# Side chains at the interface between a minibinder and archaeal NusA

The surface we are looking at combines nonpolar side chains and glycines with several lysines and arginines, spread over helices, strands and loops. It belongs to the probable transcription termination protein NusA from Archaea, and a 63-residue minibinder covers it, mainly with two helices.

Target sequence: MSKVKLTSEGMRYIALLESLTGAVTRDCVIDEDNTRVIFVIKKGEMGIAIGKKGCNINRVKKAIGKHIEIVEYSEDADEFIRNSFLPATIQKMSIRNEDGKRLAYVEILPNDKGIVIGRNGRNIQKARILAERHHGIDDIVIQ

Starting binder: HRMSPAEIRAFMVQLALDDAEDDLEAAERSGSGDAEELRYLVRPLRRLLRPAYAAYDAAQEEQ

This is the structural model for those sequences.
Amino acid sequence: MSKVKLTSEGMRYIALLESLTGAVTRDCVIDEDNTRVIFVIKKGEMGIAIGKKGCNINRVKKAIGKHIEIVEYSEDADEFIRNSFLPATIQKMSIRNEDGKRLAYVEILPNDKGIVIGRNGRNIQKARILAERHHGIDDIVIQ
Amino acid sequence: HRMSPAEIRAFMVQLALDDAEDDLEAAERSGSGDAEELRYLVRPLRRLLRPAYAAYDAAQEEQ
Repeated sequence: MSKVKLTSEGMRYIALLESLTGAVTRDCVIDEDNTRVIFVIKKGEMGIAIGKKGCNINRVKKAIGKHIEIVEYSEDADEFIRNSFLPATIQKMSIRNEDGKRLAYVEILPNDKGIVIGRNGRNIQKARILAERHHGIDDIVIQ
Repeated sequence: HRMSPAEIRAFMVQLALDDAEDDLEAAERSGSGDAEELRYLVRPLRRLLRPAYAAYDAAQEEQ
């Protein structure tokens, strides 16, 4: 099982998402600084969470009143990090041990830097938080 | 039915773009310096939108 620590509010949001969509949810990160809630969805259930024409996830967004982000879970660290950056595409990735830390080095297209980093670094922050929580990755380095 | 990877990606592009455009509108209204950074984010998302829908259409024809 994951070592993910959930707050009471995070568990409430998971229950709400599962109730409204039916998708099994593995994690909820509440990011107050960016007024968003980030859900990690069971592999294969993104379509359930989104719903036809987004109907399910739009109901969740309306119920919570914040921006909603979803990321598909994977037991493979490479795949999970790639999922965390969608819609941006990672060109190459390698995970290395350096000085007792696990670092993911990612290569992106130059034209995608805005999406990968996000406003005030919020997208790279999301990827870093999730990679640490679910795969023990200590940092993600953009090359 | 499950969404194809192309459908998921198209939705993710649209969601990210909607959020960024909301933020840009707010920044422009307030005169914030953030507006320029947000335009930097919005342009690549808009560029991704057409190919994402094209991939979706192609996936539908493979059924």

All structures and binding effects here are computed, and none has been tested by experiment.

At the start, the binder's first helix runs past the target's Met46, Ile50, Pro87 and His67, while its second lies along the target's Ile115 and Arg119. Each design changes the best binder so far, the current lead, and is compared with it.

## D19Q and L38D

D19Q in the first helix and L38D in the second are together predicted to be neutral. Binder Gln19 keeps the aspartate's hydrogen bond to target His67 but cannot keep its salt bridge to Lys61. Binder Asp38 gains a salt bridge to target Arg119, while the binder's Asp34 and Glu37 lose packing there. Gains and losses may cancel, and the starting binder remains the current lead.

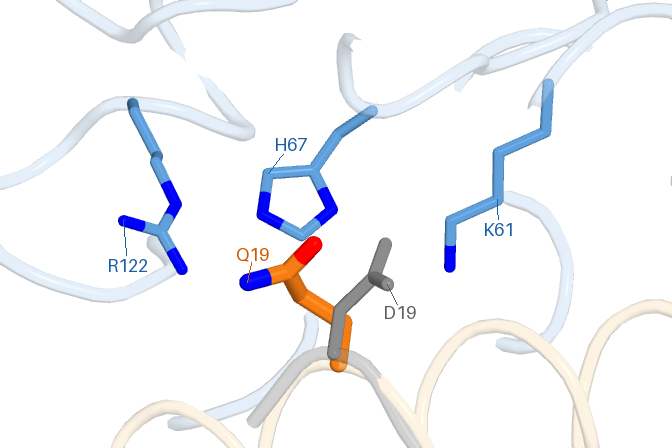
D19Q near target Lys61, His67 and Arg122, with the old side chain gray, the new one orange and target residues blue. Only one of the repeated predictions is pictured each time, with dashes for its possible hydrogen bonds; a bond that most other predictions lack is treated as absent in the text.

## L38I

With L38I, predicted binding is about the same. Binder Ile38 rests against target Arg119 as leucine does, although the binder's Asp34 and Glu37 again lose packing. Either nonpolar shape seems to suit the arginine's long side chain, and we keep leucine.

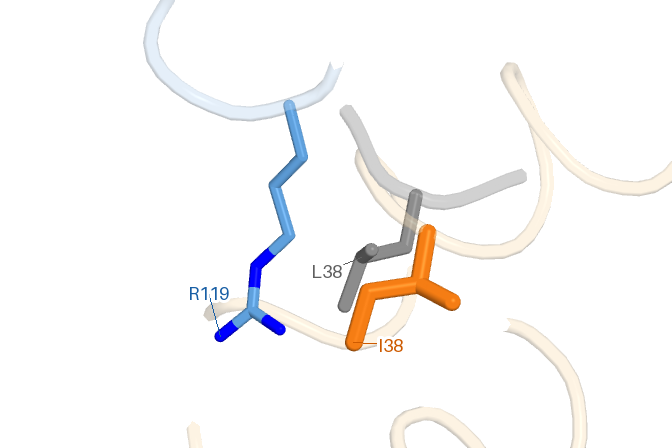
L38I beside target Arg119.

## R9Y, M12A and V13A

The design carrying R9Y, M12A and V13A is a poorer predicted binder. In the current lead, binder Arg9 hydrogen-bonds to the backbone of target Pro87, Met12 covers Leu86 and Pro87, and Val13 also touches the proline. The alanines may leave this nonpolar loop underfilled, but the new complex is too uncertain for us to read its contacts.

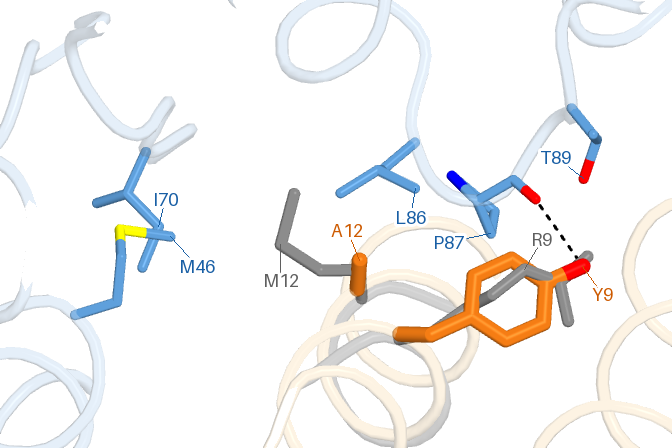
M12A and R9Y near target Met46, Ile70, Leu86, Pro87 and Thr89.

## D19R

D19R is predicted to be beneficial. The binder gives up this position's salt bridge to target Lys61 and its hydrogen bond to His67. In exchange, Arg19 reaches the backbone of target Asn34 with a hydrogen bond and lies against both His67 and Arg122. That extra reach apparently outweighs having a positive charge beside Arg122. This design becomes the current lead.

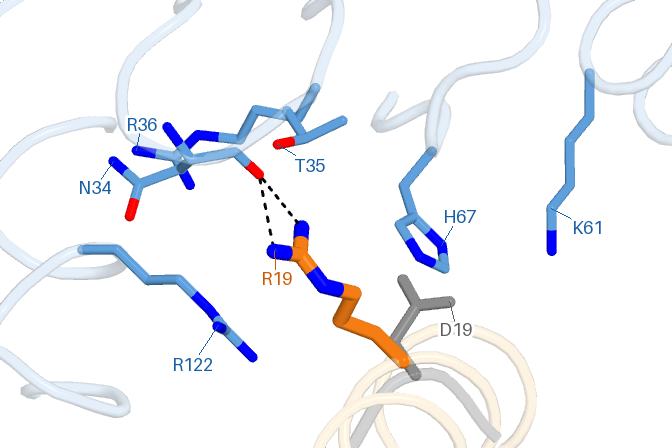
D19R among target Asn34, Arg36, Lys61, His67 and Arg122.

## R9A, D22R and L38M

Combining R9A, D22R and L38M gives a design predicted to bind more weakly. In the current lead, binder Asp22 forms a salt bridge with target Lys61, and arginine turns that attraction into likely repulsion. Binder Ala9 loses the contacts with target Pro87, while Met38 still meets Arg119. Either change on the first helix could be responsible, and all three are dropped.

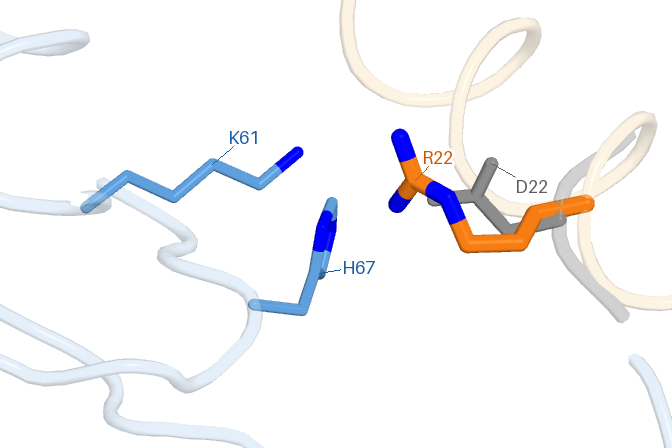
D22R near target Lys61 and His67.

## R2Q and M12F

R2Q with M12F is predicted to be deleterious. Binder position 2 makes no consistent contact before or after. Phe12 keeps methionine's contacts with target Ile70, Leu86 and Pro87 and adds Met46, but binder Ile8 loses Met46 and Phe11 loses target Gly54. The rigid ring may be crowding its neighbors away.

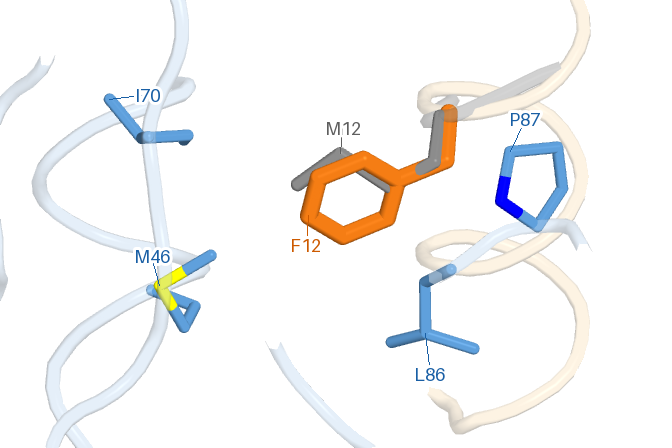
M12F among target Met46, Ile70, Leu86 and Pro87.

## I8M and D22I

Next, I8M and D22I make a poorer predicted binder. Binder Met8 touches target Met46, as isoleucine does. Ile22, however, has no charge to pair with target Lys61 and only grazes His67. The missing salt bridge is a plausible cause, though the two substitutions are not separated.

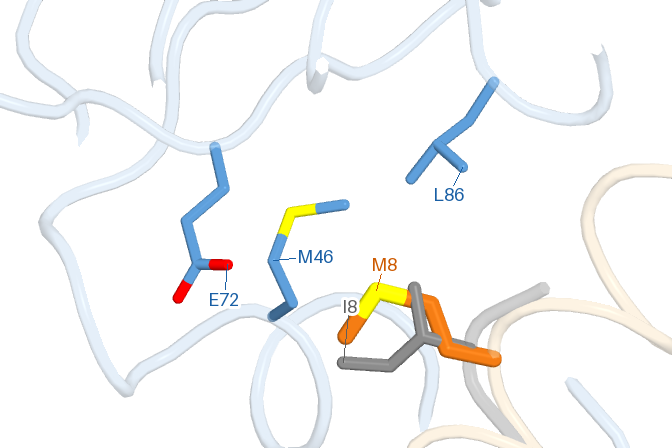
I8M near target Met46, Glu72 and Leu86.

## D23Y and L41Y

With D23Y and L41Y, the binder is predicted to bind much more weakly. Binder Asp23 normally forms salt bridges with target Arg119 and Arg122, which neutral tyrosine cannot replace. Binder Leu41 lightly brushes target Gly114, Ile115 and Arg119, where a large ring may not fit. No reliable placement of the binder emerges, so both explanations are tentative.

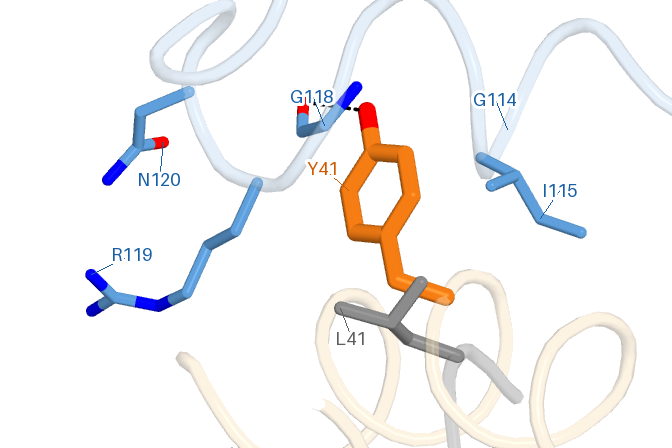
L41Y near target Gly114, Ile115, Gly118, Arg119 and Asn120.

## M12I and R19H

The pair M12I and R19H yields a better predicted binder. Binder His19 keeps the hydrogen bond to the backbone of target Asn34 and adds hydrogen bonds to His67 and Arg122. Usually uncharged, histidine should also ease the repulsion from Arg122.

Binder Ile12 holds target Leu86 and Pro87 but lets go of Ile70. Binder Leu41 settles against target Ile115 and Arg119, and Leu45 reaches Pro87, while Arg9 loses its hydrogen bond. We cannot divide the credit, and both substitutions enter the current lead.

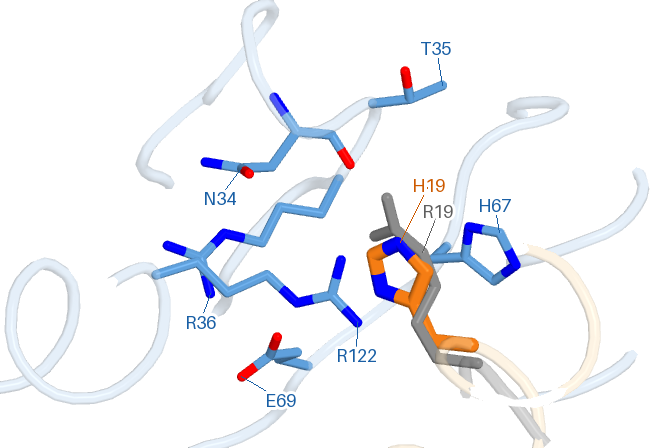
R19H among target Asn34, Arg36, His67, Glu69 and Arg122.

## V13D and L38M

V13D together with L38M is predicted to be strongly deleterious. Binder Asp13 scarcely reaches target Pro87, which valine covers, and Ile12 loses the proline too. Binder Met38 preserves the contact with target Arg119. Suspicion falls on placing a charge against a nonpolar ring, although methionine at 38 is never tried alone.

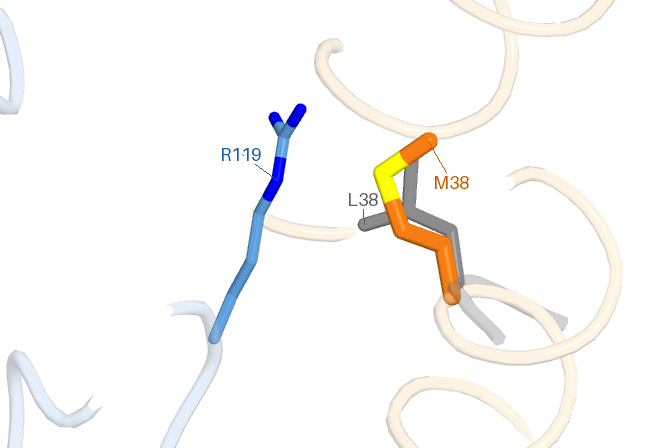
L38M beside target Arg119.

## E37F

The E37F design is predicted to bind more weakly. In the current lead, binder Glu37 has no lasting partner on the target. Phenylalanine does reach target Arg119, but binder Leu41 loses its contact there. The ring may simply displace a neighbor, while also removing a negative charge near a basic patch.

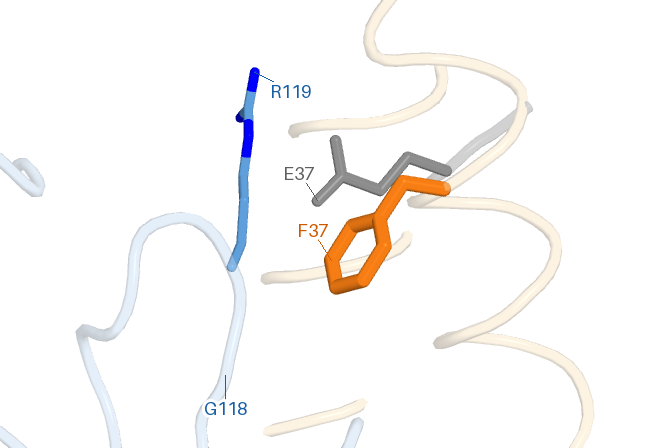
E37F near target Gly118 and Arg119.

## I12Y, A16Y and L38E

I12Y, A16Y and L38E produce a far poorer predicted binder. Binder Tyr12 adds contact with target Met46 and a hydrogen bond to the Ile70 backbone. Tyr16 extends beyond target Pro87 to touch Glu69 and hydrogen-bond with Lys126.

Yet binder His19 loses its bond to target Asn34 and its packing with Arg122, and Glu38 leaves Arg119. Perhaps the two rings shift the first helix out of position, costing more than their new contacts return.

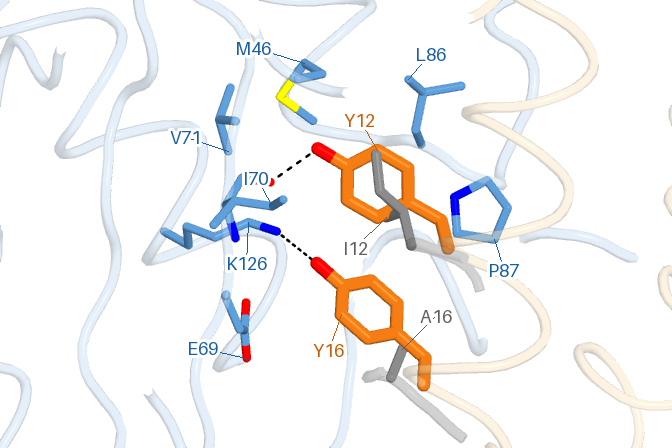
I12Y and A16Y near target Met46, Glu69, Ile70, Leu86, Pro87 and Lys126.

## A16D

On its own, A16D is predicted to be strongly deleterious. Binder Ala16 sits against target Pro87, whereas aspartate loses that contact and brings negative charge near target Glu69. The disturbance spreads: binder Ile12 and Leu45 lose Pro87, and Leu41 loses target Ile115. Taken with the tyrosine design, this suggests that position 16 needs to be small and uncharged.

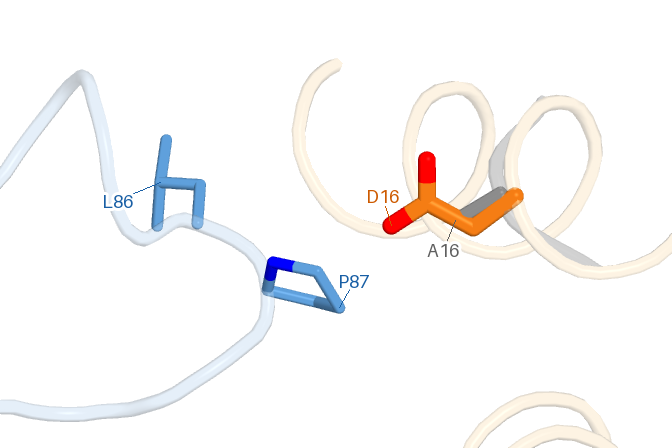
A16D near target Leu86 and Pro87.

## M3N, I8T and I12F

Much weaker binding is predicted for M3N, I8T and I12F. Binder Asn3 keeps target Gly47 but loses Ile50, and Thr8 loses Met46 and only skims Ile50. These smaller polar residues leave a nonpolar patch less covered. Binder Phe12 again spreads to target Met46, and His19 loses its hydrogen bonds to target Asn34 and His67. Lost coverage and crowding could both contribute.

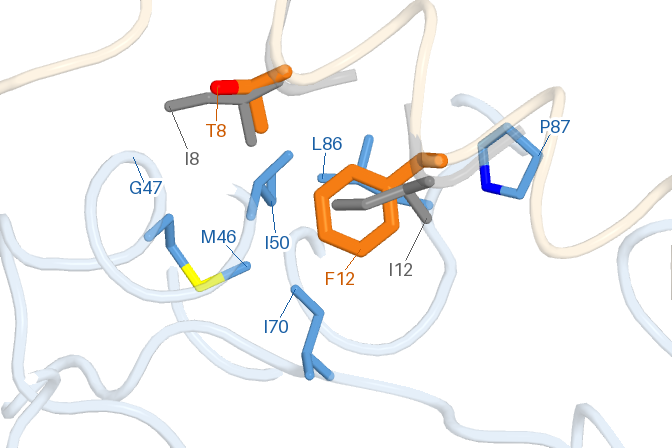
I12F and I8T near target Met46, Gly47, Ile50, Ile70, Leu86 and Pro87.

## L48V

L48V makes a poorer predicted binder. On the second helix, binder Leu48 reaches target Ile115, and the shorter valine does not. Binder Leu41 also loses target Arg119. Both leucine and valine are nonpolar, so length is probably what matters here.

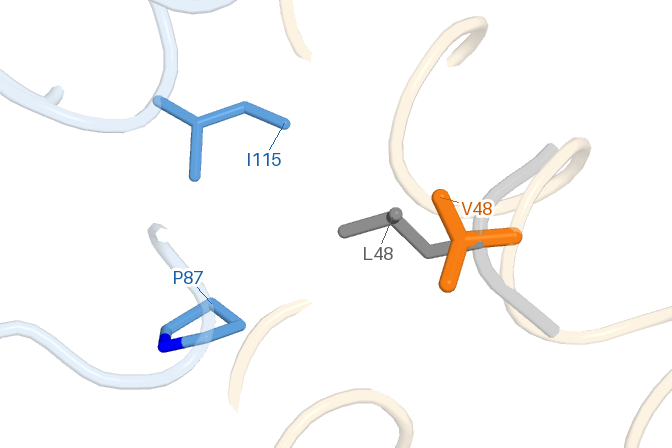
L48V near target Pro87 and Ile115.

## M3V and H19R

Together, M3V and H19R are predicted to be deleterious. Binder Val3 keeps target Gly47 and trades Ile50 for Gly51. Binder Arg19 retains the bond to target Asn34, but loses histidine's hydrogen bonds to His67 and Arg122 and restores positive charge beside Arg122. This fits a preference for histidine over arginine, without isolating it.

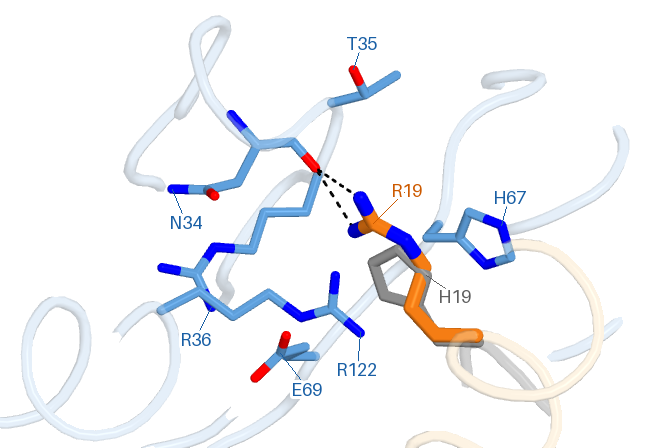
H19R among target Asn34, Arg36, His67, Glu69 and Arg122.

## M3V, F11Q and P44K

With M3V, F11Q and P44K, the design is predicted to bind more tightly. Binder Val3 again meets target Gly47 and Gly51, and Gln11 keeps phenylalanine's contacts with Ile50 and Gly54 while giving up Ile57. On the second helix, binder Lys44 stays against target Ile115 and adds a hydrogen bond to the Asn111 backbone, which proline cannot donate.

Elsewhere, binder Glu7 hydrogen-bonds to the backbone of target Lys53, and Asp18 forms a salt bridge with Lys61, although His19 loses its hydrogen bond to His67. The smaller glutamine may let the first helix settle differently, but the gain belongs to the group. All three are carried forward.

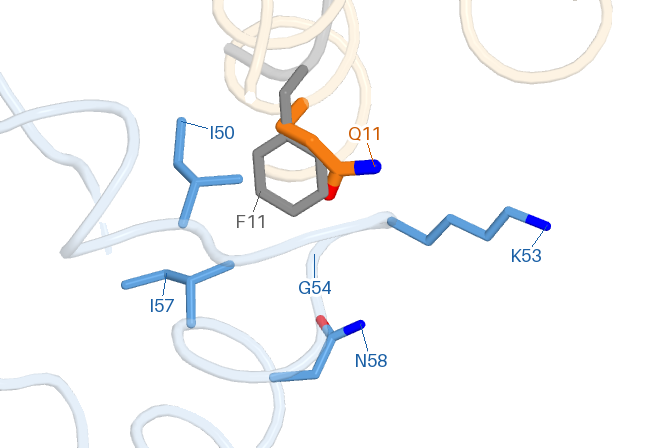
F11Q near target Ile50, Lys53, Gly54, Ile57 and Asn58.

## What this target wants from a binder

That last design is the best overall. It differs from the start by M3V, F11Q, M12I, D19H and P44K, and is a far better predicted binder, with a confidently modeled interface.

Final binder: HRVSPAEIRAQIVQLALDHAEDDLEAAERSGSGDAEELRYLVRKLRRLLRPAYAAYDAAQEEQ

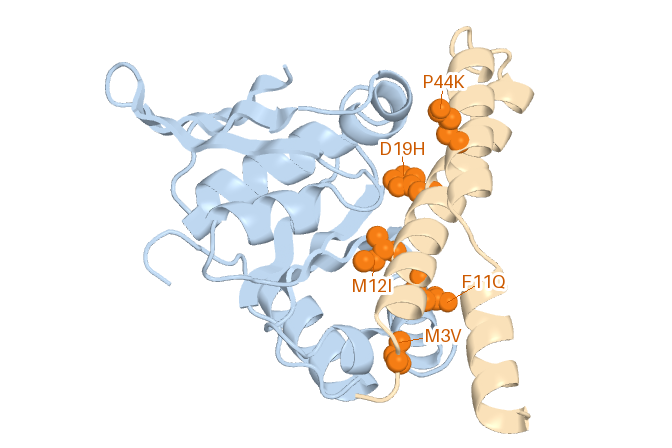
The final complex, with the target pale blue, the binder pale orange and side chains that differ from the start as orange spheres.

The predictions favor modest nonpolar side chains over the target's nonpolar patches. Binder Val3 and Ile8 cover the target helix around Met46, Gly47 and Ile50, where Gln11 is also accommodated. Binder Ile12, Val13 and Ala16 surround target Pro87. On the second helix, leucines at 41, 45 and 48 meet target Ile115, joined by Lys44, which also bonds to the target backbone. Leucine or isoleucine serves at binder position 38.

In the polar region, the models favor a residue at binder position 19 that reaches the Asn34 backbone and Arg122 of the target, with histidine in the best designs. They also favor acidic residues along this part of the binder: Asp18 and Asp22 near target Lys61 and His67, Asp23 facing Arg119 and Arg122, and Asp34 facing Arg119.

The clearest things to avoid, each predicted from a single substitution, are aspartate at binder position 16, phenylalanine at 37 and a shortened side chain at 48. Combined substitutions argue more tentatively against aromatic rings at 12, 16 and 41, charge at 13, small polar residues at 3 and 8, and removing the acids at 22 and 23. Throughout, the predictions favor side chains that fit while leaving their neighbors' contacts largely in place.